A phenylalanine, set just ahead of the three acidic residues that end the chain, was the landmark of the site examined on a winged helix-turn-helix DNA-binding domain protein from Schitoviridae. All structures and outcomes described here were predicted by computation, and none was tested in the laboratory.

Target sequence: MSVPNKIKALIEECGEVRVPTIRKHFPDLNQNTIRTALWRMTCDGMIKRAGYGLYSLNDGKRGYETYYHEVLAQLESGKPVYLDELVKLTRSTRSKVASRITYMRSLGIPIYSLGTNEECRYLLFEDE

Starting design, an 80-residue minibinder: MSEYEVFVAVEPDKNTVFLAIFNRENEDEYVLKAKVVRNEDGTATLKLYARHGDEEVRVRREVPLEEALEIIEELAELFQ

Modelled complex:
Amino acid sequence: MSVPNKIKALIEECGEVRVPTIRKHFPDLNQNTIRTALWRMTCDGMIKRAGYGLYSLNDGKRGYETYYHEVLAQLESGKPVYLDELVKLTRSTRSKVASRITYMRSLGIPIYSLGTNEECRYLLFEDE
Amino acid sequence: MSEYEVFVAVEPDKNTVFLAIFNRENEDEYVLKAKVVRNEDGTATLKLYARHGDEEVRVRREVPLEEALEIIEELAELFQ
């Protein structure tokens, strides 16, 4: 059984699971393997990121990663990222990145704008 | 150089101050993050999240704005 399918089965069993619980259940998988699998499954719509390190089954509603996963992936650690760095990393434009962030905010994703123009940064800060 | 990377930032239109602290060797996981939101009455709501191993500790307090900002500065200095 593939790593993604093993992790998905755990999420199906628990309903909702945090990354530390996944790591304890699969102690022979390193953290990057688990993170990559979760990111890929979220982008594919198999599971949903419900919060910081928290994953559940996809309930048919669009989540954070369904729309703009490249931008969200860069913000997921909670580290502030400059708009121009996001533009470079996603091979996009300032207008398109800013529009993607505005759209994600309209869905309730807690992305904050810090600074203006060349100093504009974005930060994902999930409340508990 | 400190073992930690410390970010302090202000949201210009929202009266919010952020603190985020990461271990330089593992930037995918925060060590401590905090948010201070100014309320209309001169107080602030401080939300703070700290990680220790696999556990996350969270604190939410209503305090005077000046006190909340001092806490952010003190925490930022502690990890530098």

The first variant carried F18->V in the binder's second strand. The starting design had no reliable pose on the target, so F18 had no assignable partners. Computed binding was essentially unchanged, and the starting design was retained. The variant could not be placed reliably either, so exchanging an aromatic ring for a small branched side chain revealed little about the position.

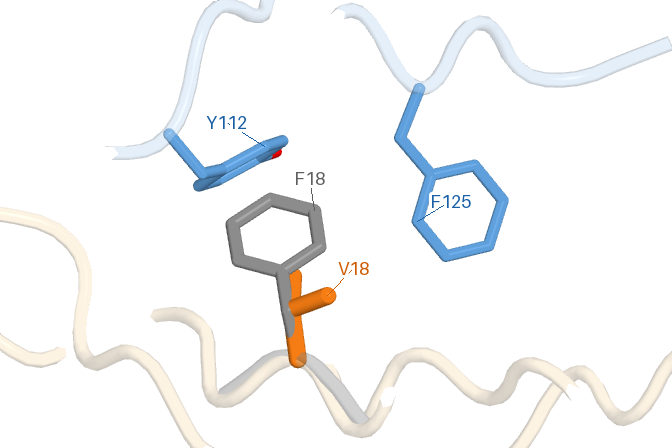
Binder substitution F18->V near target Y112 and F125, with the old binder overlaid on the new pose, the old side chain gray, the new one orange and target residues blue. Dashes in these pictures mark polar contacts in a single prediction; some don't hold up in repeat predictions, and the text doesn't count them.

F22->Y added a hydroxyl to another second-strand ring with no defined contacts. The variant was a poorer predicted binder than the starting design. Its placement remained uncertain, leaving no contacts to explain the decline.

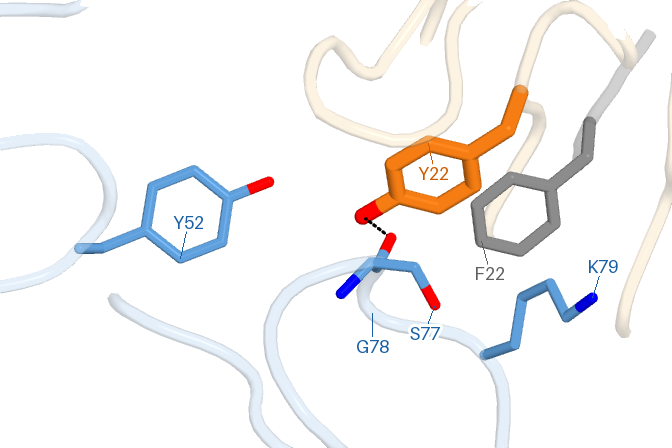
Binder substitution F22->Y with target Y52, S77, G78 and K79.

K33->E and R51->E reversed two positive charges, in the third and fourth strands, where no partners had been established. Computed binding went down. No dependable pose emerged, and the effect could not be assigned to either substitution.

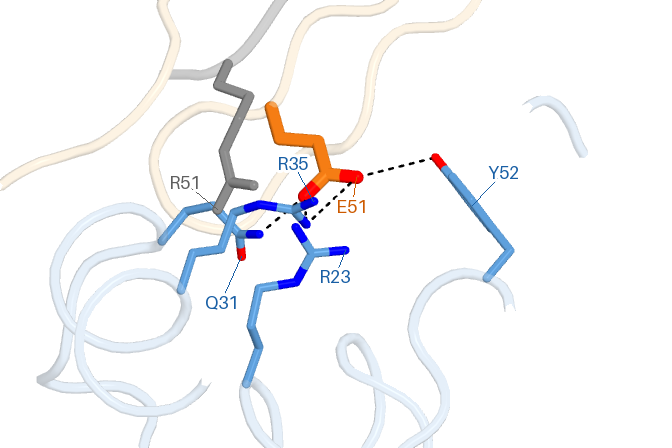
Binder substitution R51->E, overlaid on the new pose, with target R23, Q31, R35 and Y52.

Y30->A removed a ring from a binder loop, while A34->Q put a longer, polar side chain in the third strand. Neither original residue had a known partner. The pair was inferior to the starting design by the score, and the binding mode was again too uncertain to suggest why.

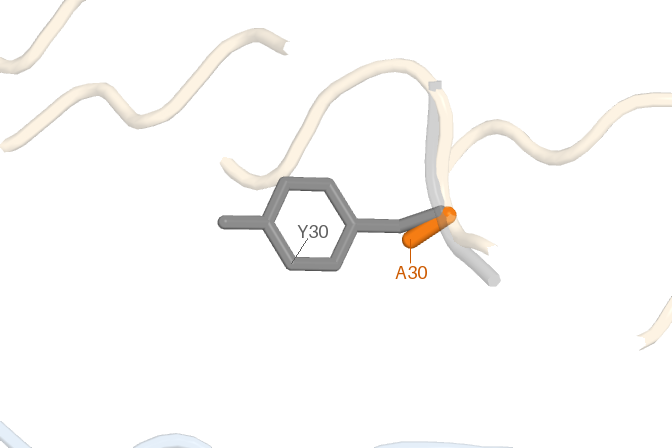
Binder substitution Y30->A, with the old binder overlaid on the new pose.

V10->A shortened a first-strand side chain and A20->L lengthened one in the second strand, both at positions without defined contacts. The result was a large predicted gain, and this variant became the best design so far. The binder now had a credible pose, in which L20 rested against target P80, L123 and F125, and the backbone of A10 formed a hydrogen bond with that of target G115. Leucine probably covered a hydrophobic patch that alanine was too short to reach, while the smaller residue at position 10 may have let the backbones approach. Their shares of the gain were not separated, and both were carried forward.

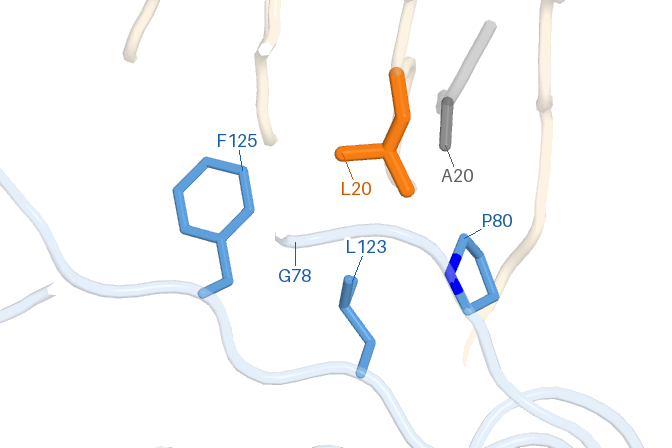
Binder substitution A20->L with target G78, P80, L123 and F125.

On this background, F22->W enlarged a ring that lay against target G78 and K79. The substitution was predicted to impair binding. Tryptophan kept both contacts and reached target P80, but binder A10 lost its hydrogen bond and binder Y30 no longer packed against target E128. The bulkier ring may have disturbed the fit elsewhere in exchange for a local contact.

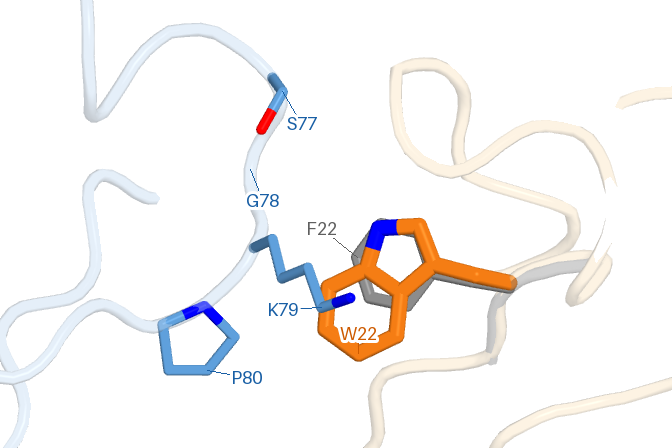
Binder substitution F22->W, overlaid on the new pose, with target S77, G78, K79 and P80.

E27->P altered a loop residue that touched target Q31. Computed binding fell relative to the best design so far. Proline only grazed target K79, and the neighboring D28 and E29 lost their contacts with target V19 and P20. Its constrained backbone probably reshaped the loop, a cost not offset by the separation of binder R51 from the similarly charged target R18.

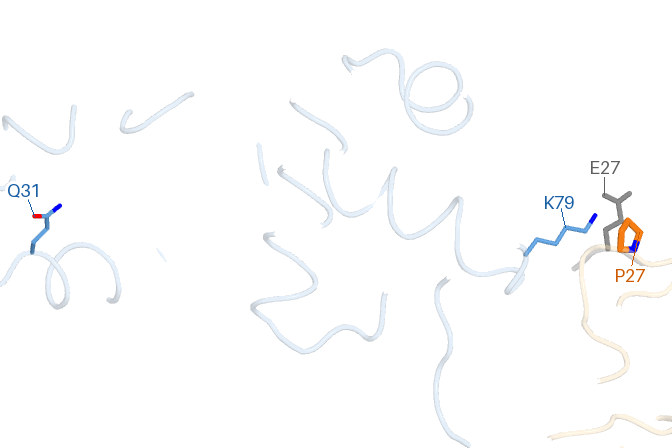
Binder substitution E27->P with target Q31 and K79.

A34->G removed a third-strand methyl group from a residue in marginal contact with target F125. This gave a predicted loss. The marginal contact persisted and binder E27 gained one with target K79, but binder D28, E29 and Y30 lost their packing against target V19, P20 and E128, respectively. Glycine is a poor strand former and may have loosened the sheet supporting that loop.

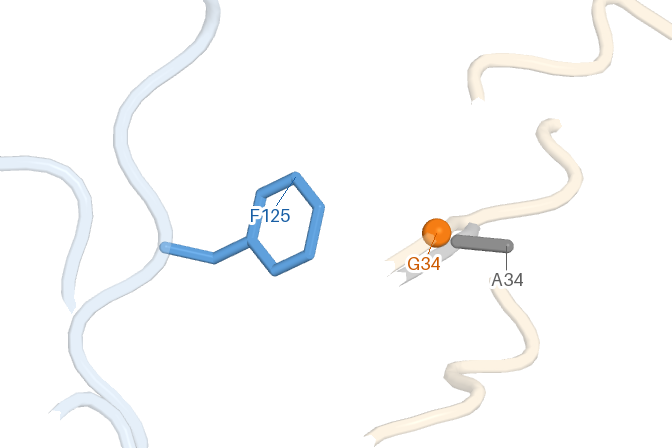
Binder substitution A34->G beside target F125.

The next variant combined L20->E with Y30->I. L20 had covered target P80, L123 and F125, while Y30 had touched target Y52 and E128 and formed a hydrogen bond with the latter. Computed binding dropped sharply, and the binder could no longer be placed with confidence. Forcing a carboxylate onto a hydrophobic patch was a likely cause, although removal of the tyrosine may also have contributed.

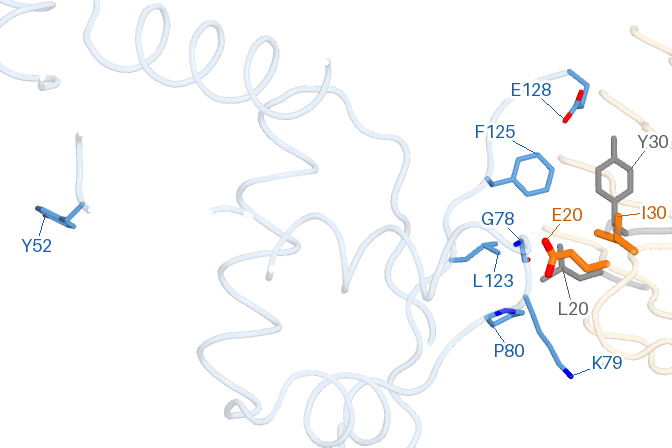
Binder substitutions L20->E and Y30->I with target Y52, P80, L123, F125 and E128.

R51->M neutralized a fourth-strand arginine that formed a salt bridge with target E128 but also lay near the positive target R18. By the score, the variant was inferior to the best design so far. Methionine found no stable partner, and target E128 also lost its hydrogen bond with binder Y30 and its packing with both Y30 and K33. In this design, holding the target's acidic end in place apparently mattered more than relieving the repulsion.

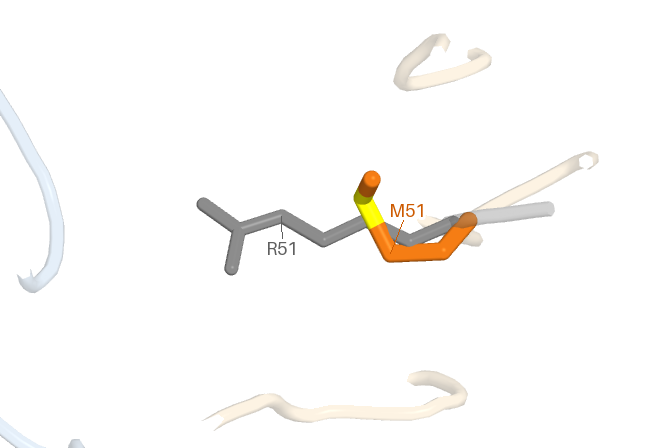
Binder substitution R51->M, with the old binder overlaid on the new pose.

A10->L enlarged the first-strand residue whose backbone bonded to target G115. Computed binding went down. Leucine merely brushed target L114, the hydrogen bond disappeared, and binder P12 came away from target T116. This suggested that a small side chain at position 10 helped this part of the binder sit close to the target.

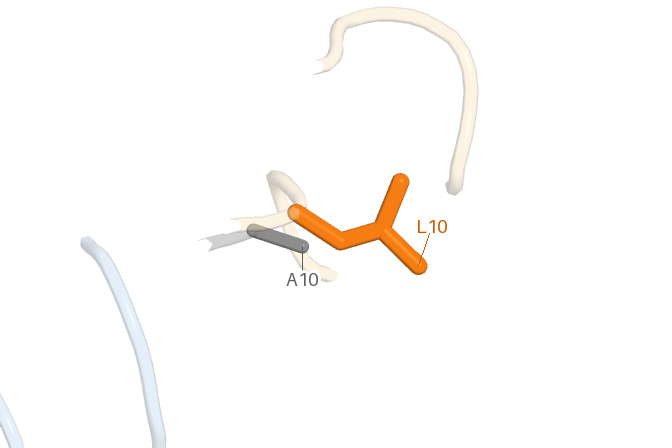
Binder substitution A10->L in close-up.

E11->Q changed a loop residue lying against target Y112, and L20->K replaced the leucine on target P80, L123 and F125. Together they produced a large predicted loss. Glutamine preserved the contact with target Y112, whereas lysine retained only F125 of the patch and formed a hydrogen bond to the backbone of target G78. The A10 hydrogen bond and some packing by binder D28 and Y30 were also lost. Poorer coverage of the patch seemed the likelier cause, though neither substitution was tried alone.

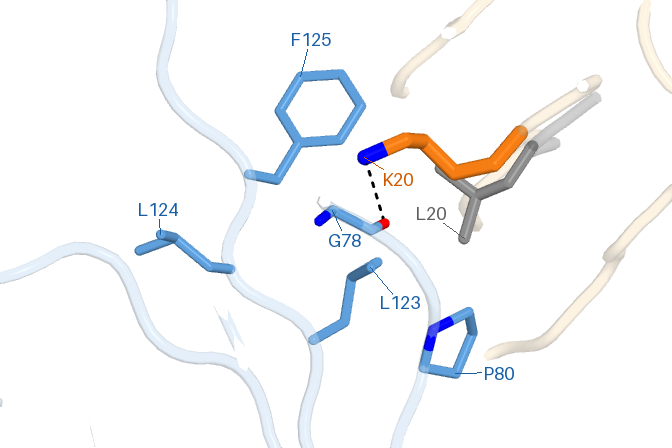
Binder substitution L20->K with target G78, P80, L123 and F125.

L20->S and F22->L reduced two neighbors on one face of the second strand, which had contacted the hydrophobic patch and target G78 and K79, respectively. The variant was a much poorer predicted binder. Serine bonded to the backbone of target G78 but left the patch uncovered, and L22 kept only target K79. Binder A10 lost its hydrogen bond, and Y30 and K33 their packing against target E128. A new polar contact apparently could not replace the lost nonpolar surface.

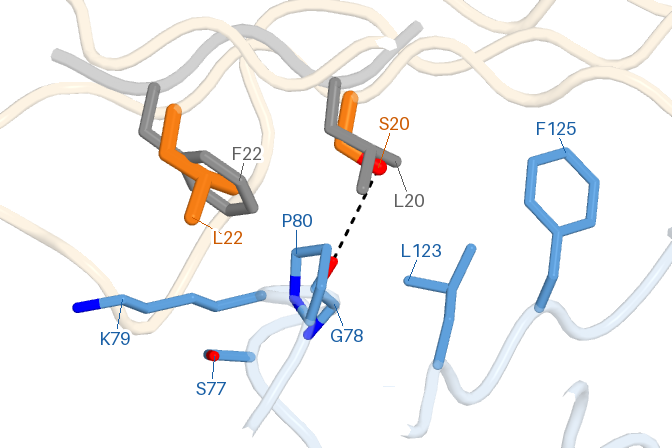
Binder substitutions L20->S and F22->L with target G78, K79, P80, L123 and F125.

L20->E and F22->Y changed the same two residues, the leucine on the patch and the ring against target G78 and K79. They were predicted to impair binding severely, and no trustworthy pose remained. Both variants with glutamate at position 20 had thus lost their pose, which pointed to that charge. However, F22->Y alone had been unfavorable in the starting design and may have added to the effect.

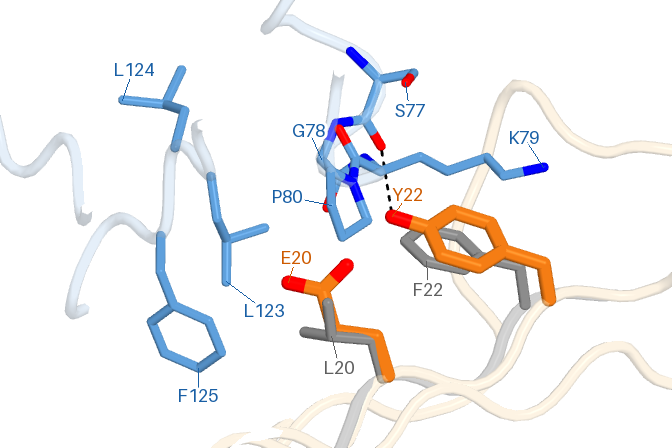
Binder substitutions L20->E and F22->Y with target S77, G78, K79, P80, L123 and F125.

E56->I replaced a fifth-strand glutamate that formed a salt bridge with target R18 while lying close to the negative target E128. Computed binding went up, and the substitution was carried forward into a new best design so far. Isoleucine packed against target E128, so exchanging charge repulsion for a neutral contact probably outweighed the lost salt bridge. Hydrogen bonds from binder A10 to target G115 and from binder Y49 to the backbone of target E128 also disappeared, indicating that neither was indispensable.

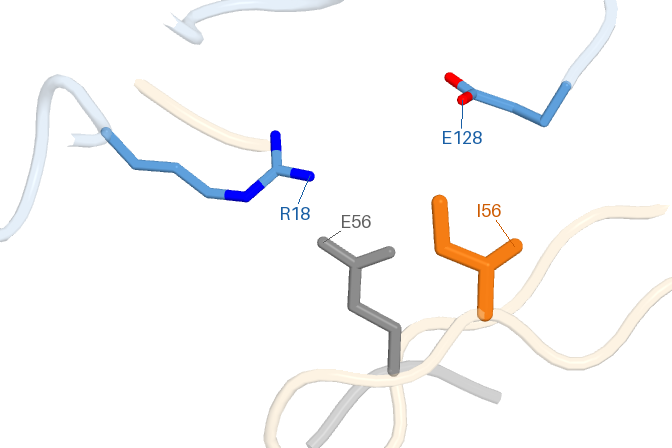
Binder substitution E56->I with target R18 and E128.

F22->S removed the ring that now lay along target S77, G78 and K79, and N26->D changed a loop residue hydrogen-bonded to target R23. The variant was far inferior by the score. Serine scarcely reached target K79, and aspartate made no lasting contact despite a charge complementary to arginine. Binder F7 moved from target K79 to L114, while binder P12 lost target T116 and binder Y30 lost its hydrogen bond. Weakening two attachment points at once probably unsettled the wider interface.

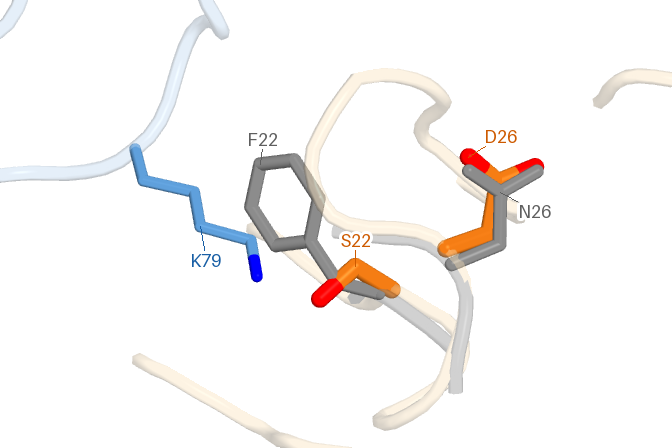
Binder substitutions F22->S and N26->D, overlaid on the new pose, with target K79.

L20->T shortened the residue on the hydrophobic patch, and K33->L replaced a third-strand lysine. That lysine had packed against target F125 and E128, bonded to the backbone of target E126 and formed a salt bridge with E128. A large predicted loss followed. Threonine kept target P80 and L123 but not F125, and L33 only skimmed target G78 and F125. The pose shifted, bringing binder F7 and E11 onto target L114 and breaking the contacts of binder P12 and N26 with target T116 and R23. Reduced coverage of target F125 and lost charge pairing were both plausible causes.

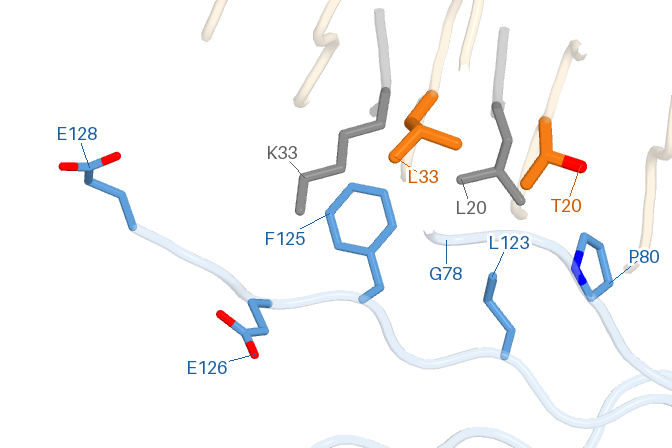
Binder substitutions L20->T and K33->L with target G78, P80, L123, F125, E126 and E128.

The best design overall combined V10->A, A20->L and E56->I. It was a far better predicted binder than the starting design, and its interface was modelled with confidence.

Final design: MSEYEVFVAAEPDKNTVFLLIFNRENEDEYVLKAKVVRNEDGTATLKLYARHGDEIVRVRREVPLEEALEIIEELAELFQ

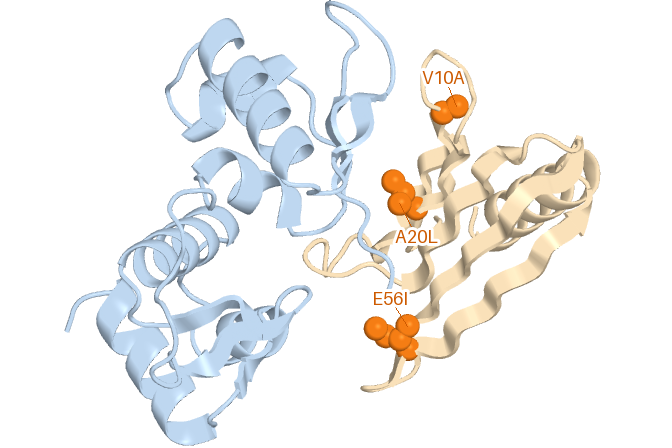
The final complex, with the target pale blue, the binder pale orange and side chains that differ from the start shown as orange spheres.

Overall, the predictions favored a hydrophobic strand across the center of the site, with binder F18 on target Y112, L114, L123 and F125, binder L20 on target P80, L123 and F125, and binder F22 along target S77 to K79. Every variant with a polar or charged residue at position 20 suffered a large predicted loss, although each carried a second substitution. No replacement tried at position 22 matched phenylalanine, and alanine was preferred to leucine at position 10. The case for F18 rested on its contacts alone, since it was varied only before a pose emerged.

Around that center, the predictions favored basic and neutral side chains facing the target's acidic end. Binder K33 paired with target E128, binder K35 and K47 paired with target D127, and binder Y30, Y49, I56 and R58 packed around E128. Arginine was preferred to methionine at position 51, although its salt bridge was absent from the final model. Acidic binder residues were suited to other places, with E5 and E27 at target K79 and D28 at target R35, near the hydrogen bond from binder N26 to target R23. The predictions argued against polar groups on the hydrophobic patch, a negative charge beside target E128, proline at binder position 27 and glycine at position 34.